Client: The target is a putative glutathione-dependent formaldehyde-activating enzyme from Roseobacteraceae, and the binder is a 90-residue minibinder.

Target: MAHYTGRCHCGAAQFEFSAPEITDAMLCDCSICRRKGGALSTFLVPPDALNITGELETLKTYQFGTSIARHHFCGDCGIHIFVETRLNPGQYRINLGCIDEVDVMELPAQIYDGKSL

Starting binder: GLLERGRARLERRQERLDSFDPNKSPEFKKAYDRISALIDEMAEFLEEKVESGEIPDEYESEEKADDFLDDFVAEFSEPFIDDVFLLQSQ

Co-folded model of the target and the binder:
Amino acid sequence: MAHYTGRCHCGAAQFEFSAPEITDAMLCDCSICRRKGGALSTFLVPPDALNITGELETLKTYQFGTSIARHHFCGDCGIHIFVETRLNPGQYRINLGCIDEVDVMELPAQIYDGKSL
Amino acid sequence: GLLERGRARLERRQERLDSFDPNKSPEFKKAYDRISALIDEMAEFLEEKVESGEIPDEYESEEKADDFLDDFVAEFSEPFIDDVFLLQSQ
Repeated sequence: MAHYTGRCHCGAAQFEFSAPEITDAMLCDCSICRRKGGALSTFLVPPDALNITGELETLKTYQFGTSIARHHFCGDCGIHIFVETRLNPGQYRINLGCIDEVDVMELPAQIYDGKSL
Repeated sequence: GLLERGRARLERRQERLDSFDPNKSPEFKKAYDRISALIDEMAEFLEEKVESGEIPDEYESEEKADDFLDDFVAEFSEPFIDDVFLLQSQ
């Protein structure tokens, strides 16, 4: 288990979590993911392993369609932080580009063909 | 409309899943079974949401229905990403 810290571009949204060593990433080909961009964690972070360390009011939530997932982003700079899944309790899939300790551009990435399941 | 398009999409996914040999390994069989059940759950969930009127009318248009269904399938199945990756490796 390693400890990670992350933030949006402007720094208003900040968070930390514990997870196994980050060695890969995923990309999703669905409509919202290809538009927002970014590489996502291949793992989920449970709510008790995630701590919001910045100003909570800065985080905004976007939902659409059937409102299954909640997309969290910084209201000041627009950077996507993590998506909360439909699991109960909700789990978090992290925007790896926000993580201080990770060089996301060096990670091997897999394409999750989510729209074609 | 949206429900007919969704049903057709999920039926095609089940047909593609059925083209695999589910007995390649115990792990593959488990992934196959979970994804088959997930397809059934997606069909039931979509039907319930459409019948309840909770889906905005704009998604009934042909153009928006495809985007909606792409995101719906991806987001609904996202917790099973390891199973999807295993099946995609075939």

What is the site like?

Consultant: It spans the target's cysteine-rich stretch from C28 to C33, a loop from F64 to A69, strand residues including H71, R93 and Y112, and the tail ending at L117. All structures and binding effects here are computed, so however plausible, none is a measurement.

Client: Would E78->R make a stronger or weaker binder?

Consultant: Weaker, by prediction. The binder's E78 forms a salt bridge with target R93, whereas the variant has no reliable placement. Facing positive charges probably repel. The start remains the working design.

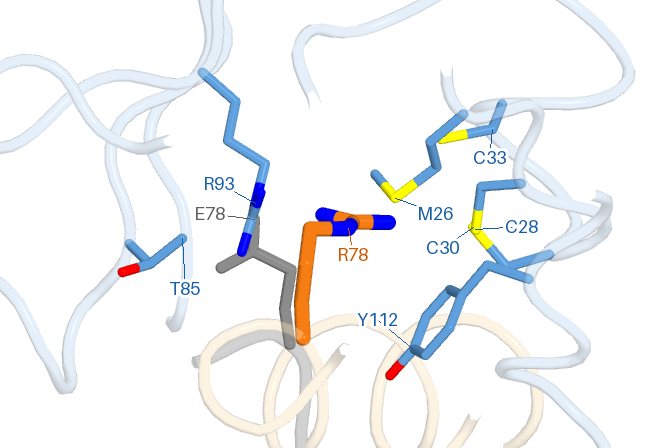
E78->R, with the old side chain gray, the new one orange, and target residues including T85 and R93 blue. Throughout, dashed lines are the polar contacts of just the one model drawn; the description keeps to bonds found in a majority of the models.

Client: Is the A74->F/E78->Q variant worse at binding than the working design?

Consultant: No, it is predicted to be better, and becomes the working design. A74 touches target C30 and G114; the larger F74 lies against C28, C30, C33 and Y112, a sulfur-rich, aromatic patch that should suit a ring. Q78 trades the salt bridge for hydrogen bonds to target R93 and also meets T85. Either substitution, or both, could be responsible.

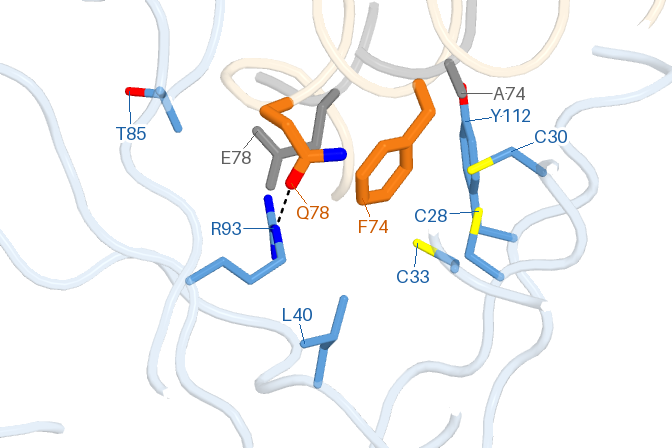
A74->F/E78->Q with target C28, C30, C33, T85, R93 and Y112.

Client: Does F28->E/V84->I cost us any binding?

Consultant: No, predicted binding holds, but neither is kept. Binder position 28 has no lasting target contact either way. V84 rests on target Y112, while I84 only grazes Y112 and L117.

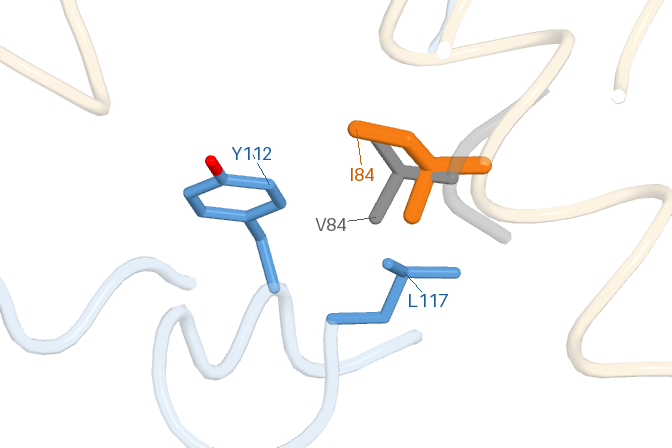
V84->I with target Y112 and L117.

Client: Is F74->L/E75->R likely to make the binder stickier?

Consultant: No, it is predicted to be far less sticky, with no dependable bound arrangement. Leucine removes the ring from the target's cysteine patch. Arginine replaces a glutamate that hydrogen-bonds to target H71 and fits against F64, I68 and A69. Either loss could matter.

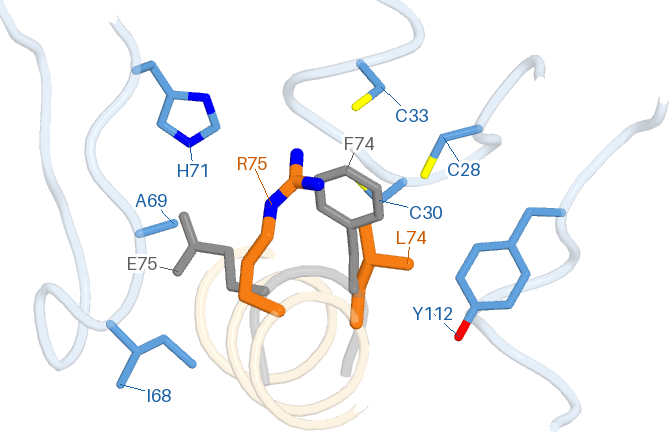
F74->L/E75->R with target C28, C30, C33, I68, H71 and Y112.

Client: Would D71->W/V84->F tighten or loosen the grip?

Consultant: Loosen it greatly, in the prediction, leaving its position uncertain. The binder's D71 hydrogen-bonds to the backbone of target S31 and I32 at the start of a helix, a favorable spot for a small acid. Tryptophan probably cannot do that job, and F84 may crowd target Y112, but their effects aren't separated.

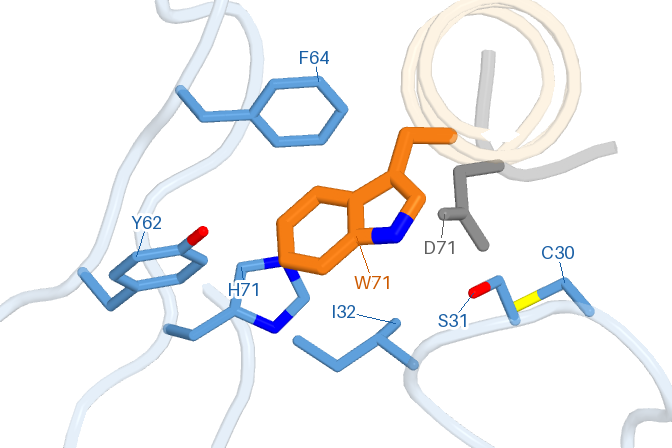
D71->W with target C30, S31, I32 and F64.

Client: Could S61->T boost binding?

Consultant: No, it is expected to stay level, so S61 remains. Neither side chain at this binder loop position steadily touches the target, though binder V84 gains contact with target L117.

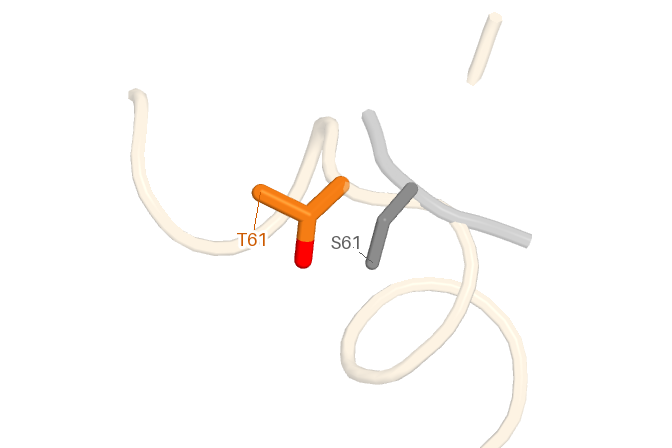
S61->T, with no target residue near enough to draw.

Client: With V73->I, would you call the binder stronger or weaker?

Consultant: Neither; the prediction is comparable, and the working design stands. Valine only brushes target Y112, and isoleucine does the same despite its extra carbon.

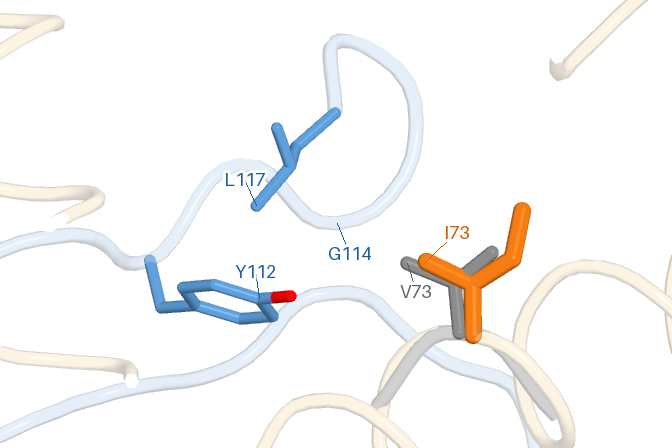
V73->I with target Y112, G114 and L117.

Client: Does V73->I/D82->S bind worse than the working design?

Consultant: No, it is modelled as better, and both carry forward. I73 still skims target Y112, while S82 gives up D82's faint contact with target T42. Since V73->I alone is neutral, D82->S appears to help, alone or together with it. Removing a charge from an acidic binder might be useful, but the contacts don't explain the gain: binder E41 and F76 even lose their interactions with target R86.

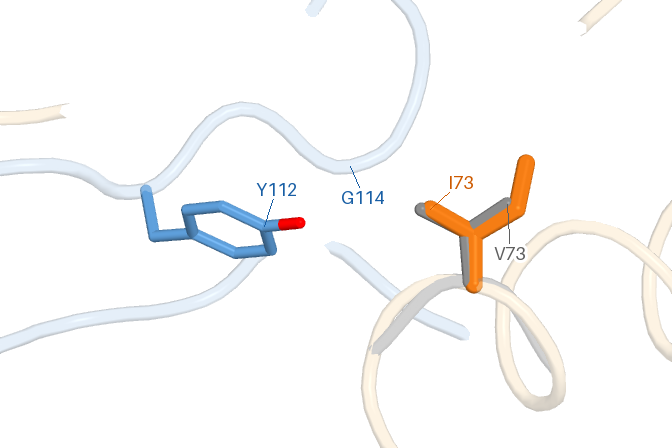
V73->I with target Y112 and G114.

Client: Is there a binding cost to R13->M/I81->L?

Consultant: Yes, predicted binding drops. R13 hydrogen-bonds to the backbone of target G114, which methionine's side chain cannot replicate; M13 retains only the L117 contact. L81 keeps I81's contacts with target M26 and Y112 but misses R93. Either change may be to blame.

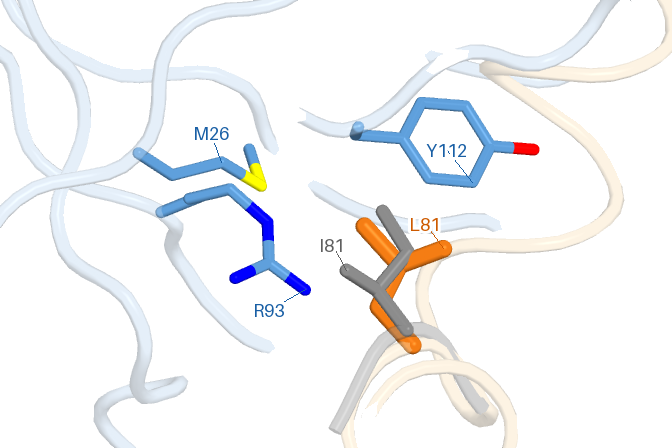
I81->L with target M26, R93 and Y112.

Client: Should we expect Q14->R to make it stickier?

Consultant: Yes, it is predicted to be stickier, and joins the working design. Neither Q14 nor R14 steadily contacts the target, so the effect may be indirect. Nearby, binder R13 gains hydrogen bonds to the backbone of target D113 and S116, and binder R16 meets target K115, although binder D70 loses its salt bridge to K115. The first helix may sit better against the target's tail.

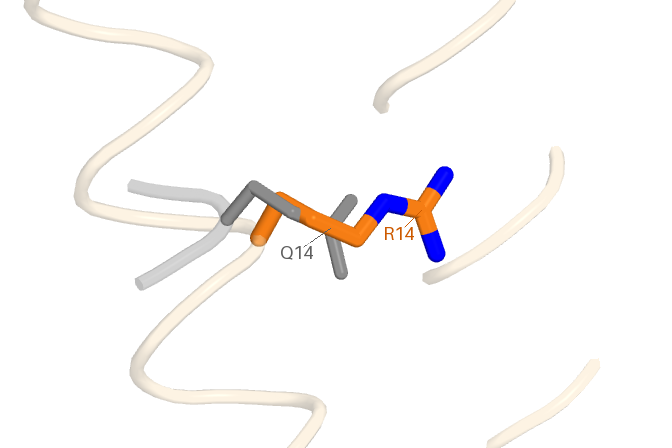
Q14->R, with no target residue near enough to draw.

Client: Would V84->I by itself tighten or loosen the hold?

Consultant: Loosen it, as modelled. V84 now touches target Y112 and L117, but I84 keeps only L117. Binder R13 also loses hydrogen bonds to the target backbone at D113, S116 and L117. The extra bulk may disturb the tail's present arrangement, which would fit its being tolerated earlier alongside F28->E.

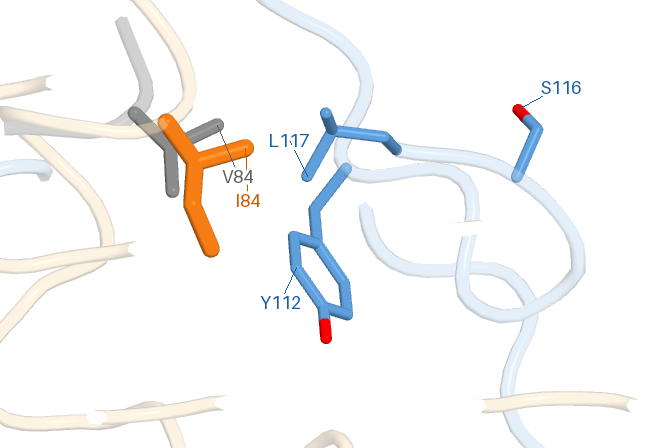
V84->I with target Y112, S116 and L117.

Client: Could I55->V/V84->I raise affinity?

Consultant: No, it lowers predicted affinity. Shortening binder I55 leaves only a glancing contact with target T66. I84 keeps target Y112 and L117 here, so lost packing at that position cannot be the general explanation. Binder R13 again loses its bonds to target D113 and S116, while gaining one to G114.

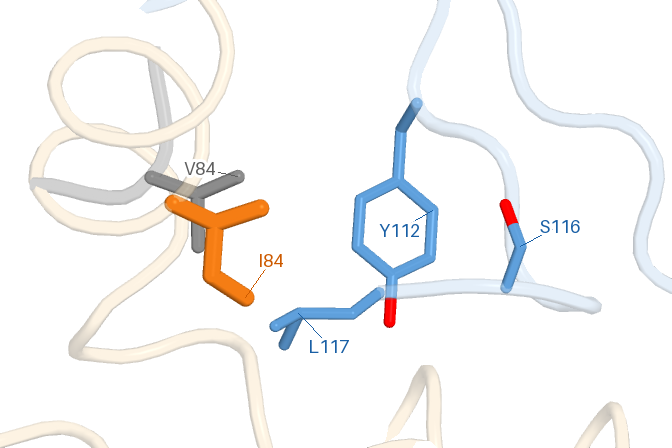
V84->I beside target Y112, S116 and L117.

Client: Would S77->M/V84->I give a stronger or weaker binder?

Consultant: Far weaker, by prediction. The hydroxyl of S77 hydrogen-bonds to target Y112, which methionine hardly touches, and I84 loses target L117. The drop exceeds that of V84->I alone, suggesting that the small polar serine matters.

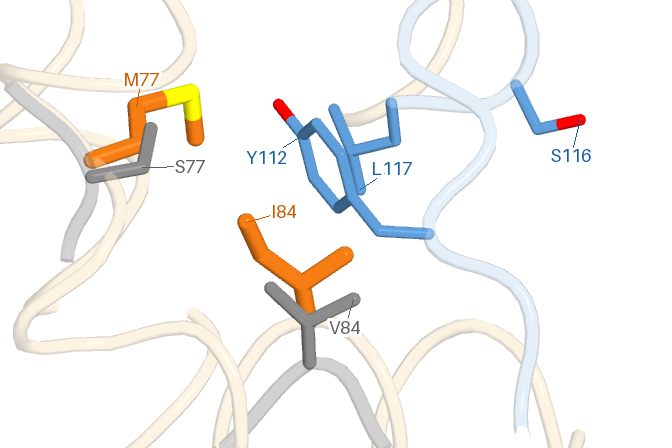
S77->M/V84->I with target Y112, S116 and L117.

Client: Is E58->N/V84->I worse at binding than the working design?

Consultant: Yes, it is computed to be worse. Binder position 58 has no stable target contact in either form. I84 loses target L117, and binder R13 and R16 lose some bonds to the tail, in an outcome resembling V84->I alone.

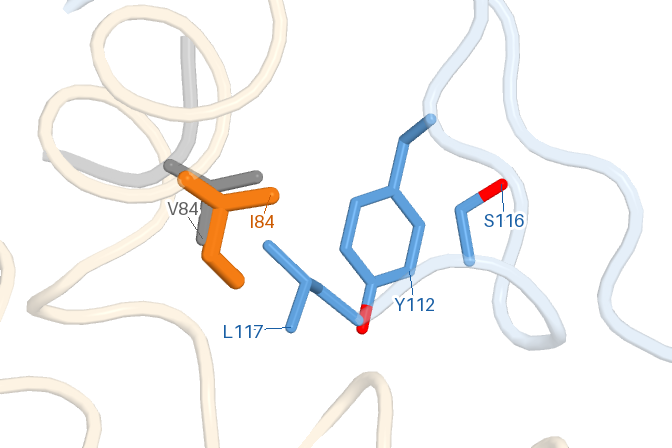
V84->I near target Y112, S116 and L117.

Client: Do we give up any binding with K64->E?

Consultant: No, binding is expected to hold, though the substitution isn't adopted. Binder Q88 loses contact with target L117, but neither K64 nor E64 engages the target, which probably explains why reversing the charge is tolerated.

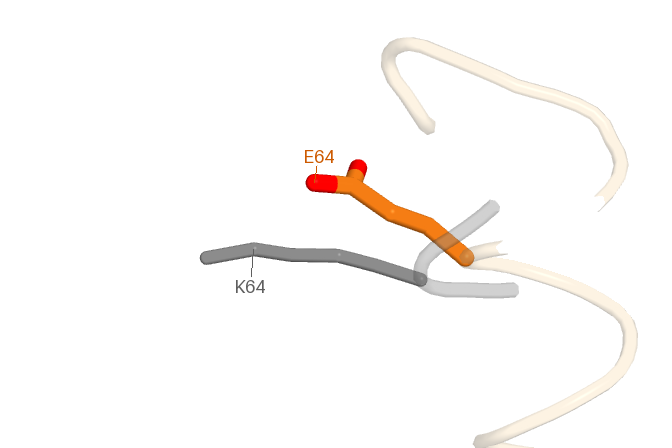
K64->E, with no target residue near enough to draw.

Client: Is V50->I/V84->I likely to be stickier?

Consultant: No, less sticky in the prediction. Binder position 50 makes no steady target contact before or after. I84 loses target Y112, and the bonds from binder R13 to target S116 and binder R16 to target G114 disappear. V84->I could account for the decline by itself.

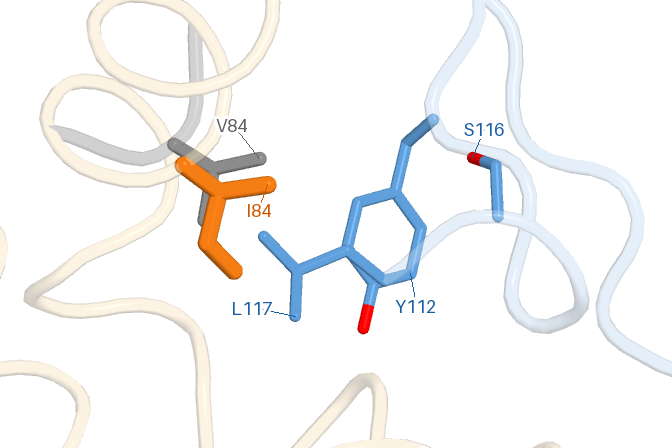
V84->I alongside target Y112, S116 and L117.

Client: Would D71->R/I73->F tighten or loosen the grip?

Consultant: Loosen it sharply, as computed, with no trustworthy placement. Arginine cannot accept the hydrogen bonds that D71 takes from the backbone of target S31 and I32. That fits the tryptophan variant too, but neither isolates position 71, and F73 adds bulk where I73 merely brushes target Y112.

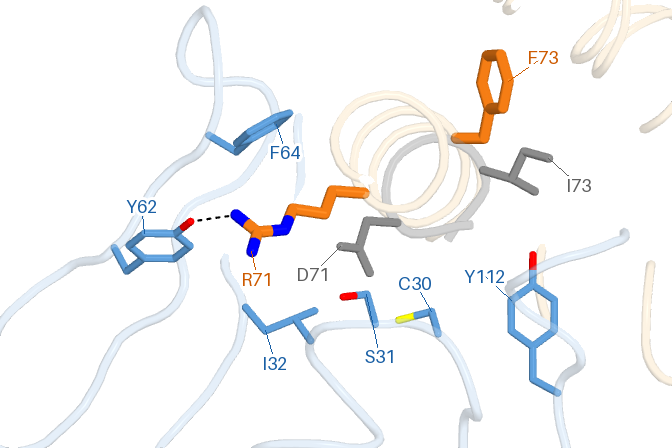
D71->R/I73->F with target S31, I32, F64 and Y112.

Client: Which design comes out best overall?

Consultant: The one carrying Q14->R/V73->I/A74->F/E78->Q/D82->S. It is predicted to bind far better than the start, with a confidently modelled interface.

Final binder: GLLERGRARLERRRERLDSFDPNKSPEFKKAYDRISALIDEMAEFLEEKVESGEIPDEYESEEKADDFLDDFIFEFSQPFISDVFLLQSQ

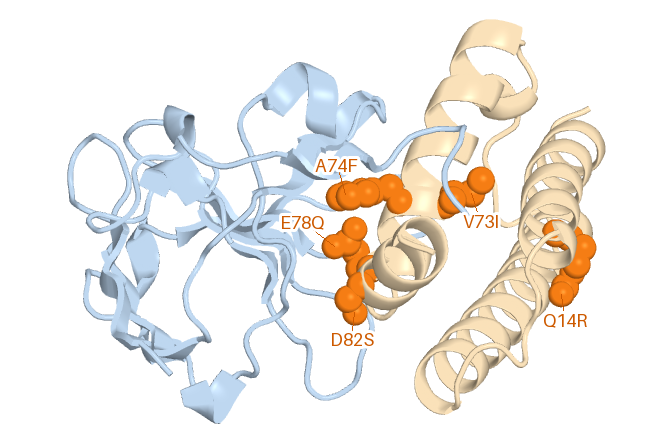
The whole final complex, with the target pale blue, the binder pale orange, and side chains that differ from the start as orange spheres.

Client: What does this target want from a binder?

Consultant: The predictions favor an interface centered on the binder's third helix. That means a small acid at 71 for the backbone of target S31 and I32, an aromatic ring at 74 for the cysteine patch, glutamate at 75 for target H71, a small hydroxyl at 77 for target Y112, and a neutral hydrogen-bonding glutamine at 78 for target R93. Most of these preferences are inferred from paired substitutions.

Around that core, they favor binder I81 against target M26, R93 and Y112, with binder R13, R16 and a compact V84 holding the target's tail. Binder R14 and S82 are favored too, despite lacking steady contacts. They argue against arginine at binder positions 71, 75 or 78, tryptophan at 71, methionine at 13 or 77, and enlarging V84 in the final design.